# Substitutions in a minibinder against acyl-CoA thioester hydrolase

The target is acyl-CoA thioester hydrolase: MDNPLQPHTGRFDGSLHQFAVRVYYEDTDLSGIVYHANYLRFFERARSDMLRLLKIDQRAAIEAGEGAYALADLNIRYVRPAKLDDAIRIDTRCEDMRAASVRMHQCAFRATDNELLAEARMRVGFVAPDGRPRRQPQDWRDAFQPVVTPEKS

The starting binder is: MRKVKIINGITLVFEIDGDDIITVTVTPEKPASVQDVIDALVELRDRVAGELSPEYLEVMNSLF

Structure prediction before any mutation:
Amino acid sequence: MDNPLQPHTGRFDGSLHQFAVRVYYEDTDLSGIVYHANYLRFFERARSDMLRLLKIDQRAAIEAGEGAYALADLNIRYVRPAKLDDAIRIDTRCEDMRAASVRMHQCAFRATDNELLAEARMRVGFVAPDGRPRRQPQDWRDAFQPVVTPEKS
Amino acid sequence: MRKVKIINGITLVFEIDGDDIITVTVTPEKPASVQDVIDALVELRDRVAGELSPEYLEVMNSLF
């Protein structure tokens, strides 16, 4: 028998990955506005969902001692506040793939009015358990290749 | 206005306009987890909030 209750899953529209989160109390300050650091959690969930849809098994890699993705750098621009109970759509593109890292661009929109809330760019590197850079598994790089889209034409 | 903070080997560069944070640029000395970056941001906020000044809390909320 199927388990009808599942965590929600994002989707790809071509090379654009889309994922939705709802703002809960834990994401906000006492003012009811999303605390700016918590956008990092929304963006990470979206990246994790994208990897899962690409059949990239992060848990297996960690358990095998192969490594994990980590942030090499990050820039976030804050445009408009998000509030308790907002629905946020996270758009994610992979802009540049290298042997040991991937450059990604993520935008957070309020789903109800499509207002841009925050925009981020980051380099995510694959690192061994000791923290050293490591080449991404070949099957992961192959899975990414169809969805890599350069930032601008 | 630009401010630079370094916490736990993570360089945080803030671009601020009045009381609003416009951008944050994060440069870890070595690749860091998202949680490491969040902990650094929260540690700064918690230190100021622990001084219990309403003015400090207002400033920290406006910065972070």

All structures and binding effects here are model predictions, and experiments might show something different.

## Round 1: P28A and Q35D

The starting binder is our first template, the best design so far. What happens with alanine in its third strand and aspartate in its first helix?

Result: The modelled interaction gets much weaker, so the template stays. Ala28 gains a backbone hydrogen bond with target Ala72, and Asp35 turns a hydrogen bond to target Arg41 into a salt bridge. However, binder Ile21 and Leu41 lose their packing against target His36. We cannot yet separate the two effects.

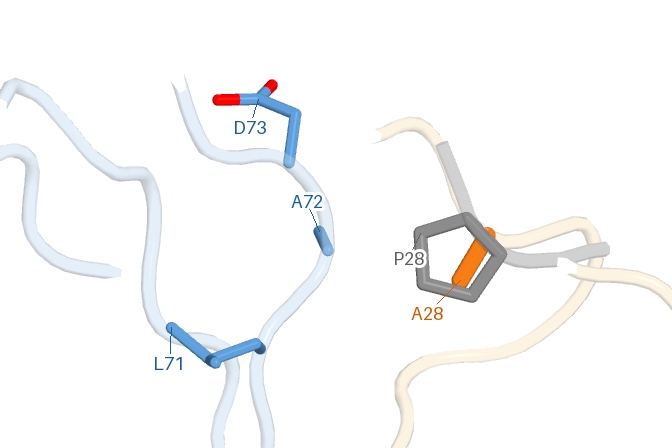
P28A near target Leu71, Ala72 and Asp73, with the old side chain gray, the new orange and the target blue. In every panel, a dashed line is a polar contact in that particular model; only those that persist from model to model count as bonds in the text.

## Round 2: A32F

What does an aromatic ring do in the loop before the binder's first helix?

Result: It weakens the modelled interaction. Phe32 keeps the backbone bond to target Leu71 and adds packing from there to Leu74, but binder Val34 loses Leu71. The ring may unseat the neighboring helix.

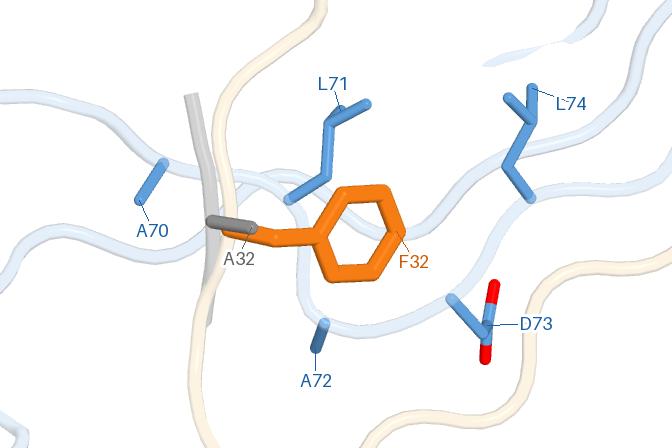
A32F beside target Ala70 through Leu74.

## Round 3: V24G and F64E

Suppose the third strand loses a side chain and the binder's last residue turns acidic?

Result: The modelled interaction is weaker. Gly24 retains the backbone pairing with target Ile76, while Glu64 gives up phenylalanine's contacts with target Tyr35 and His36. Either a looser strand or a detached tail could be responsible.

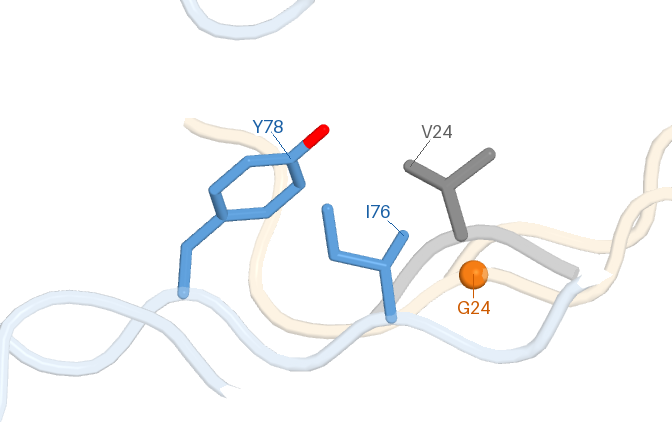
V24G near target Ile76 and Tyr78.

## Round 4: P28K

How does lysine compare with the third strand's proline?

Result: The modelled interaction becomes far weaker. Pro28 only grazes the target, yet the variant cannot be reliably placed. Proline's ring may matter for holding the binder's backbone in shape.

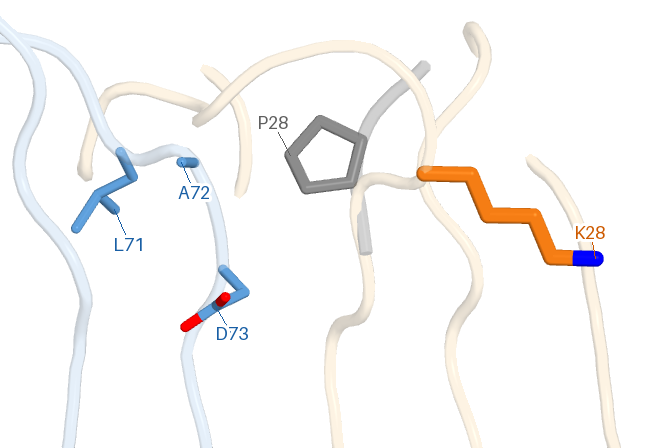
P28K laid onto the template's pose, near target Leu71, Ala72 and Asp73.

## Round 5: T23L and V34M

What about larger hydrophobic residues in the third strand and first helix?

Result: Together they weaken the modelled interaction. Leu23 adds contact with target Ile76, and Met34 keeps valine's partners. But binder Thr25 loses its hydrogen bond to target Asn75, and binder Val37 leaves target Leu40, perhaps through crowding.

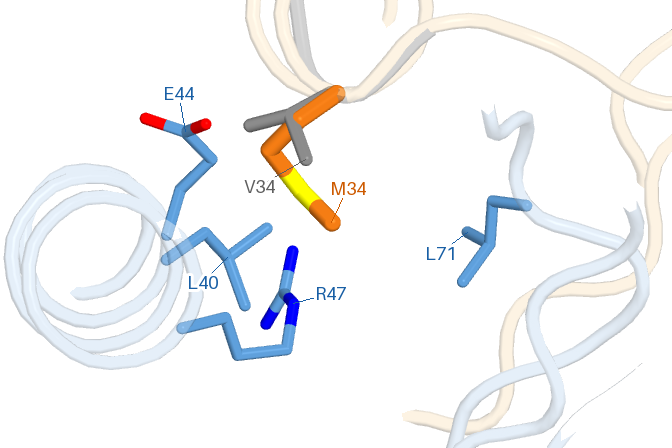
V34M among target Leu40, Glu44, Arg47 and Leu71.

## Round 6: I22Y

What if tyrosine replaces this third-strand isoleucine?

Result: The modelled interaction hardly changes. Both residues pair with target Tyr78 through the backbone, which may explain the tolerance.

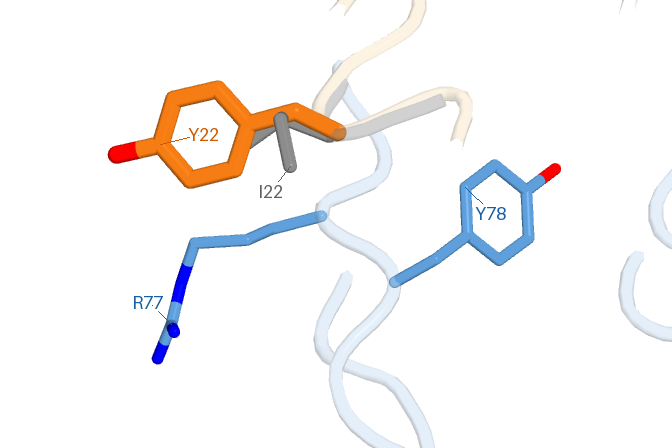
I22Y beside target Arg77 and Tyr78.

## Round 7: Q35D

How does the first-helix aspartate fare alone?

Result: The modelled interaction holds steady. A salt bridge to target Arg41 replaces the hydrogen bond without evident benefit. That points to P28A as the likely problem in round 1.

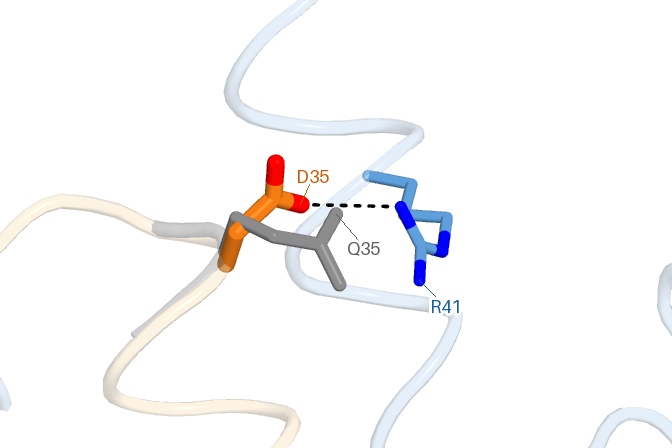
Q35D facing target Arg41.

## Round 8: L41F

What follows when a first-helix leucine becomes aromatic?

Result: The modelled interaction gets stronger, and L41F enters the template. Leucine lies against target His36 and Ala37; phenylalanine keeps Ala37 and gains a backbone-mediated hydrogen bond to target Tyr35. The ring cannot form that bond itself, so it probably seats the helix differently.

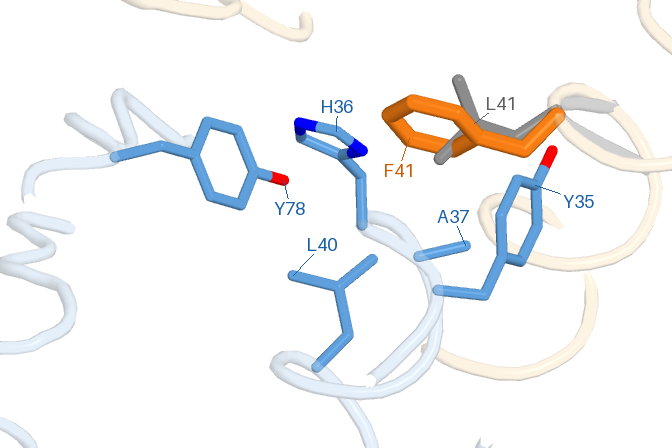
L41F among target Tyr35, His36, Ala37, Leu40 and Tyr78.

## Round 9: R45G and L63K

What happens with glycine in the first helix and lysine in the tail?

Result: There is little change in the modelled interaction. Gly45 nearly loses arginine's contact with target Tyr35, but binder Val42 picks it up, possibly compensating. Neither residue at position 63 holds a target contact.

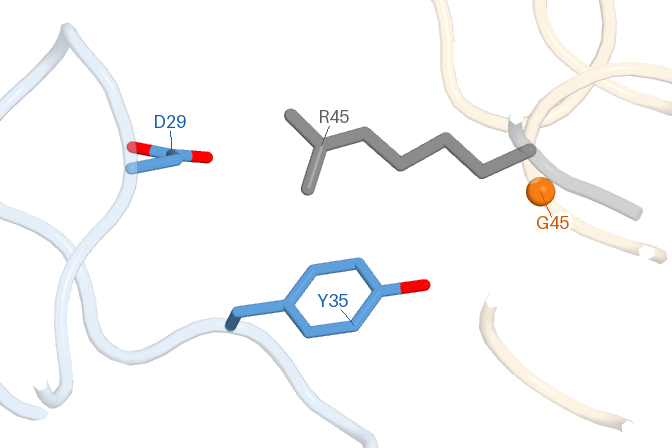
R45G near target Asp29 and Tyr35.

## Round 10: P28N

How does a small polar residue compare with the strand's proline?

Result: The modelled interaction is much weaker. Asn28 only brushes target Ala72, and the contacts do not explain the loss. Alanine, lysine and asparagine all lack proline's backbone constraint, a plausible common cause.

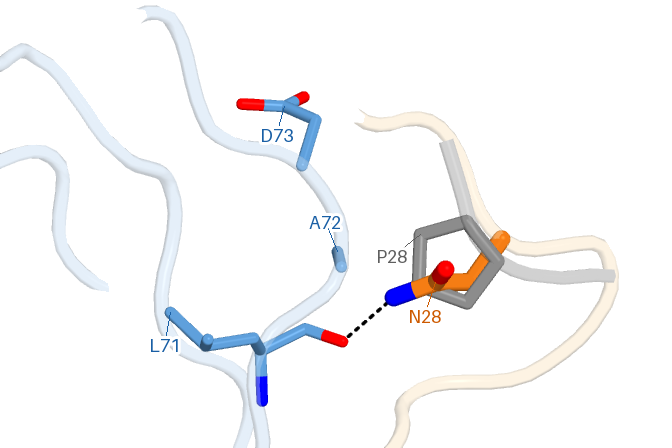
P28N near target Leu71, Ala72 and Asp73.

## Round 11: L63K

What does the tail lysine do by itself?

Result: It leaves the modelled interaction about level. Unlike leucine, Lys63 rests against target Leu30, as binder Tyr56 and Met60 now do. That patch appears to offer little, and the template keeps leucine.

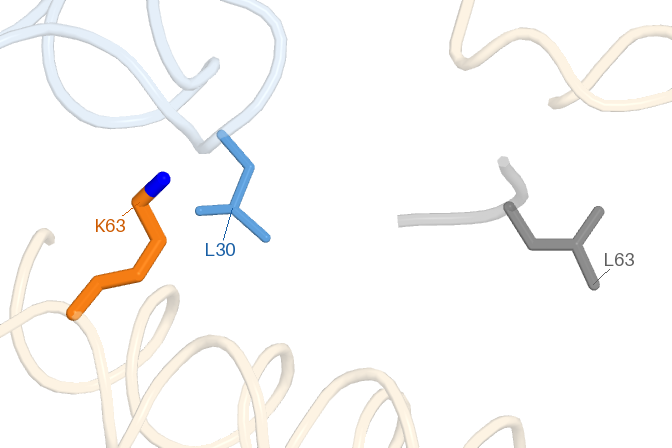
L63K near target Leu30, with the old binder laid onto the new pose.

## Round 12: Q35E and F41W

Suppose the first helix carries glutamate and a larger ring?

Result: The modelled interaction is essentially unchanged. Glu35 forms a salt bridge with target Arg41. Trp41 touches target His36, Ala37, Leu40 and Tyr78 but lacks the bond to Tyr35, so gains and losses may cancel.

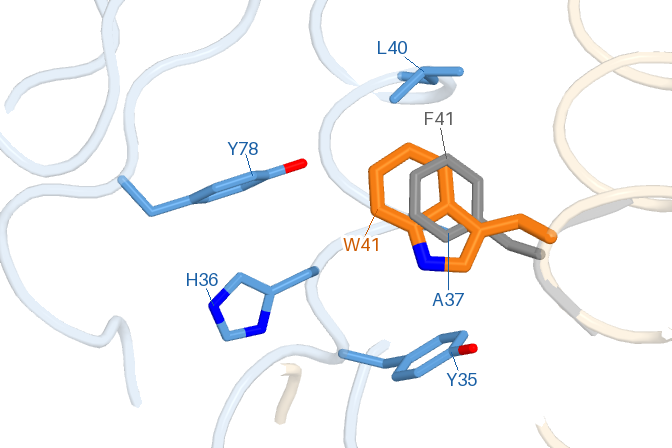
F41W among target Tyr35, His36, Ala37, Leu40 and Tyr78.

## Round 13: V37L

What does one more carbon do at this first-helix position?

Result: The modelled interaction stays about the same. Leu37 keeps target Leu40 and reaches Leu71, which binder Val34 releases. The packing seems merely redistributed.

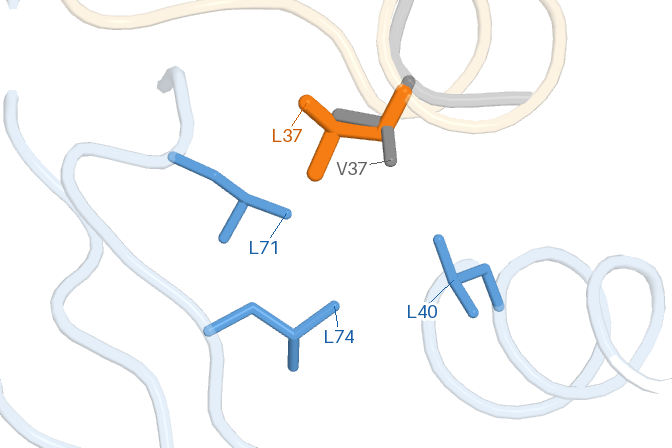
V37L among target Leu40, Leu71 and Leu74.

## Round 14: V24M and I38H

What about methionine in the third strand and histidine in the first helix?

Result: The modelled interaction weakens. Met24 loses valine's contact with target Tyr78, while His38 hydrogen-bonds to target Arg41 but leaves Leu40. Lost hydrophobic packing at either site could be the cause.

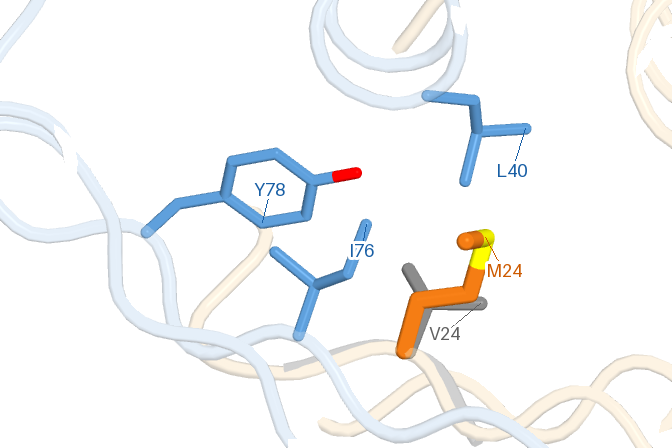
V24M near target Leu40, Ile76 and Tyr78.

## Round 15: Y56D and L63K

What if the tail lysine comes with aspartate in the second helix?

Result: The modelled interaction gets much stronger, and both substitutions join the template. Where leucine has no lasting contact, Lys63 lies against target Tyr78, Val79 and Pro81 and hydrogen-bonds to the Val79 backbone. Lysine's long carbon chain and amino tip suit these two jobs.

Binder position 56 has no stable target contact before or after, yet L63K alone is neutral. Perhaps Y56D disfavors round 11's arrangement, freeing the tail to settle here.

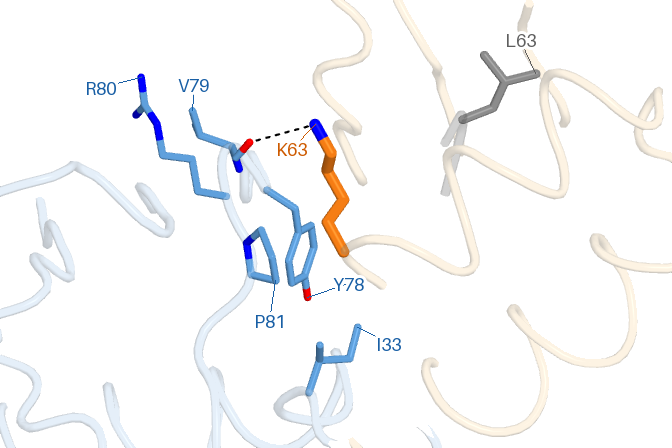
L63K near target Tyr78, Val79 and Pro81, with the old binder laid onto the new pose.

## Round 16: R45K

How does one positive residue compare with another in the first helix?

Result: The modelled interaction barely moves. Lys45 keeps target His36 and loses Tyr35, suggesting that this arginine contact is dispensable.

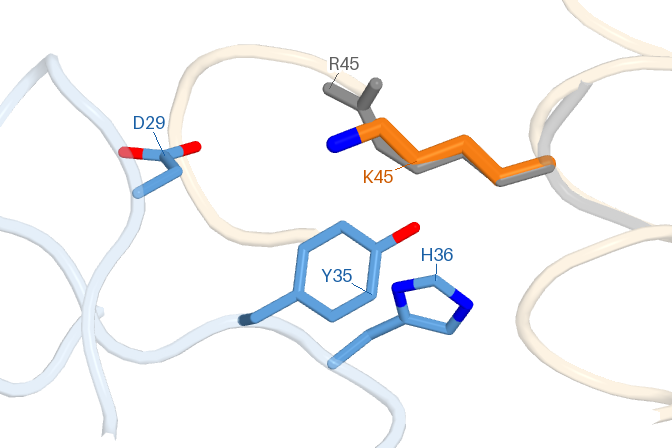
R45K near target Asp29, Tyr35 and His36.

## Round 17: R45K and K63E

And if that exchange accompanies a charge reversal in the tail?

Result: A far weaker modelled interaction follows. Lys45 retains target Tyr35, but Glu63 loses all of lysine's contacts. Since R45K alone is neutral, K63E is the likely cause; a carboxylate cannot donate a hydrogen bond to a backbone carbonyl.

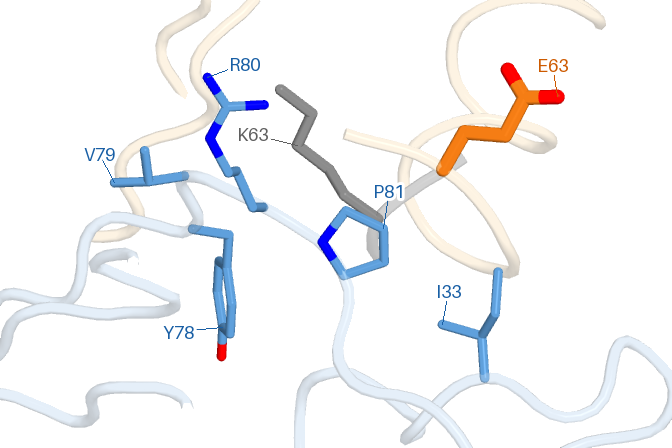
K63E near target Tyr78, Val79 and Pro81.

## Round 18: I22Y and F64N

What happens with tyrosine in the third strand and asparagine at the binder's end?

Result: The modelled interaction weakens sharply. Tyr22 preserves the backbone pairing, but Asn64 loses phenylalanine's hold on target His36 and Tyr78. I22Y is tolerated in an earlier template, so suspicion falls on F64N.

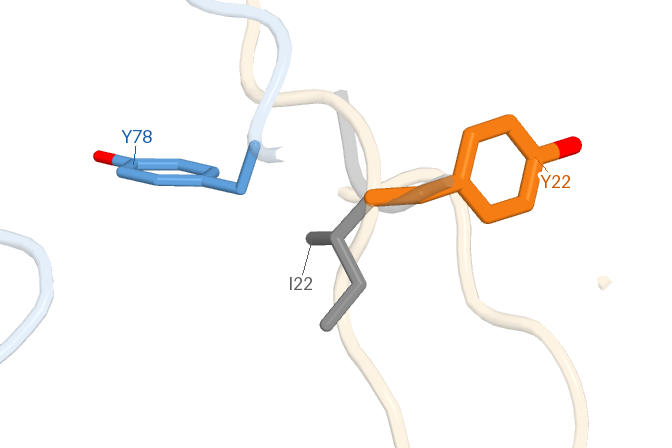
I22Y beside target Tyr78.

## Round 19: I38V and F64P

What about a smaller first-helix side chain and a terminal proline?

Result: They make the modelled interaction much weaker. Val38 still meets target Leu40 and Arg41, whereas Pro64 loses the packing and the backbone bonds to target His36. Proline lacks both an aromatic ring and a backbone NH, a plausible cause, though neither substitution is tested alone.

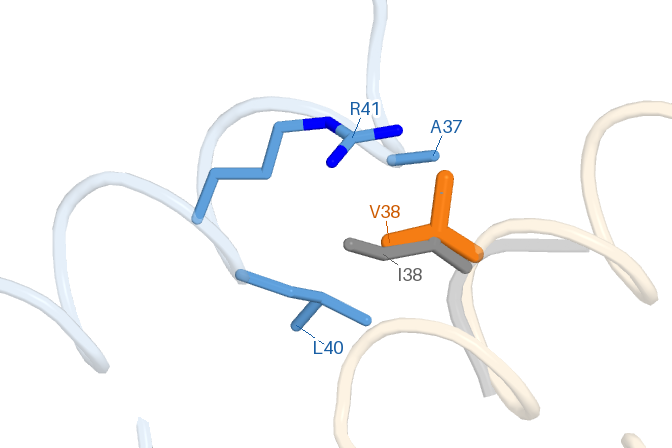
I38V near target Ala37, Leu40 and Arg41.

## What this target wants from a binder

The best design carries L41F, Y56D and L63K, and its modelled interaction is much stronger than the starting binder's: MRKVKIINGITLVFEIDGDDIITVTVTPEKPASVQDVIDAFVELRDRVAGELSPEDLEVMNSKF

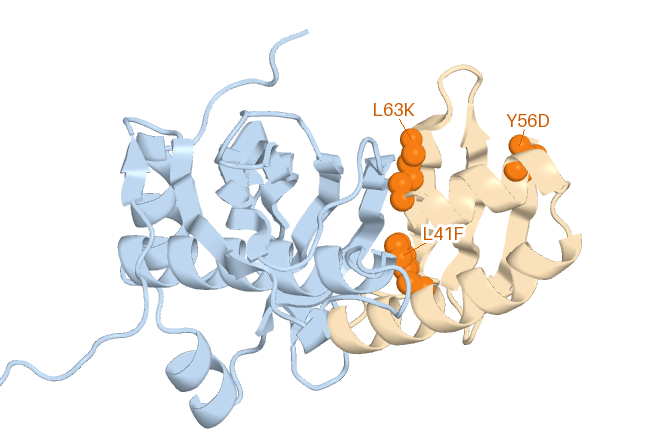
The final complex, with the target pale blue, the binder pale orange and the changed side chains as orange spheres.

The predictions favor a binder strand whose positions 22, 24 and 26 pair through the backbone with target Tyr78, Ile76 and Leu74, followed by proline at 28. Compact hydrophobic residues at binder positions 34, 37 and 38 cover target Leu40 and Leu71. An aromatic ring at binder position 41 suits the surface around target His36 and Ala37.

In the tail, they favor Lys63 against target Tyr78, Val79 and Pro81, in combination with binder Asp56, and Phe64 against target His36 and Tyr78. Binder positions 22, 35 and 45 appear more tolerant.

They disfavor replacing binder Pro28 or Phe64, glutamate at 63 and a bulky ring at 32. Extra contacts alone do not ensure stronger predicted binding.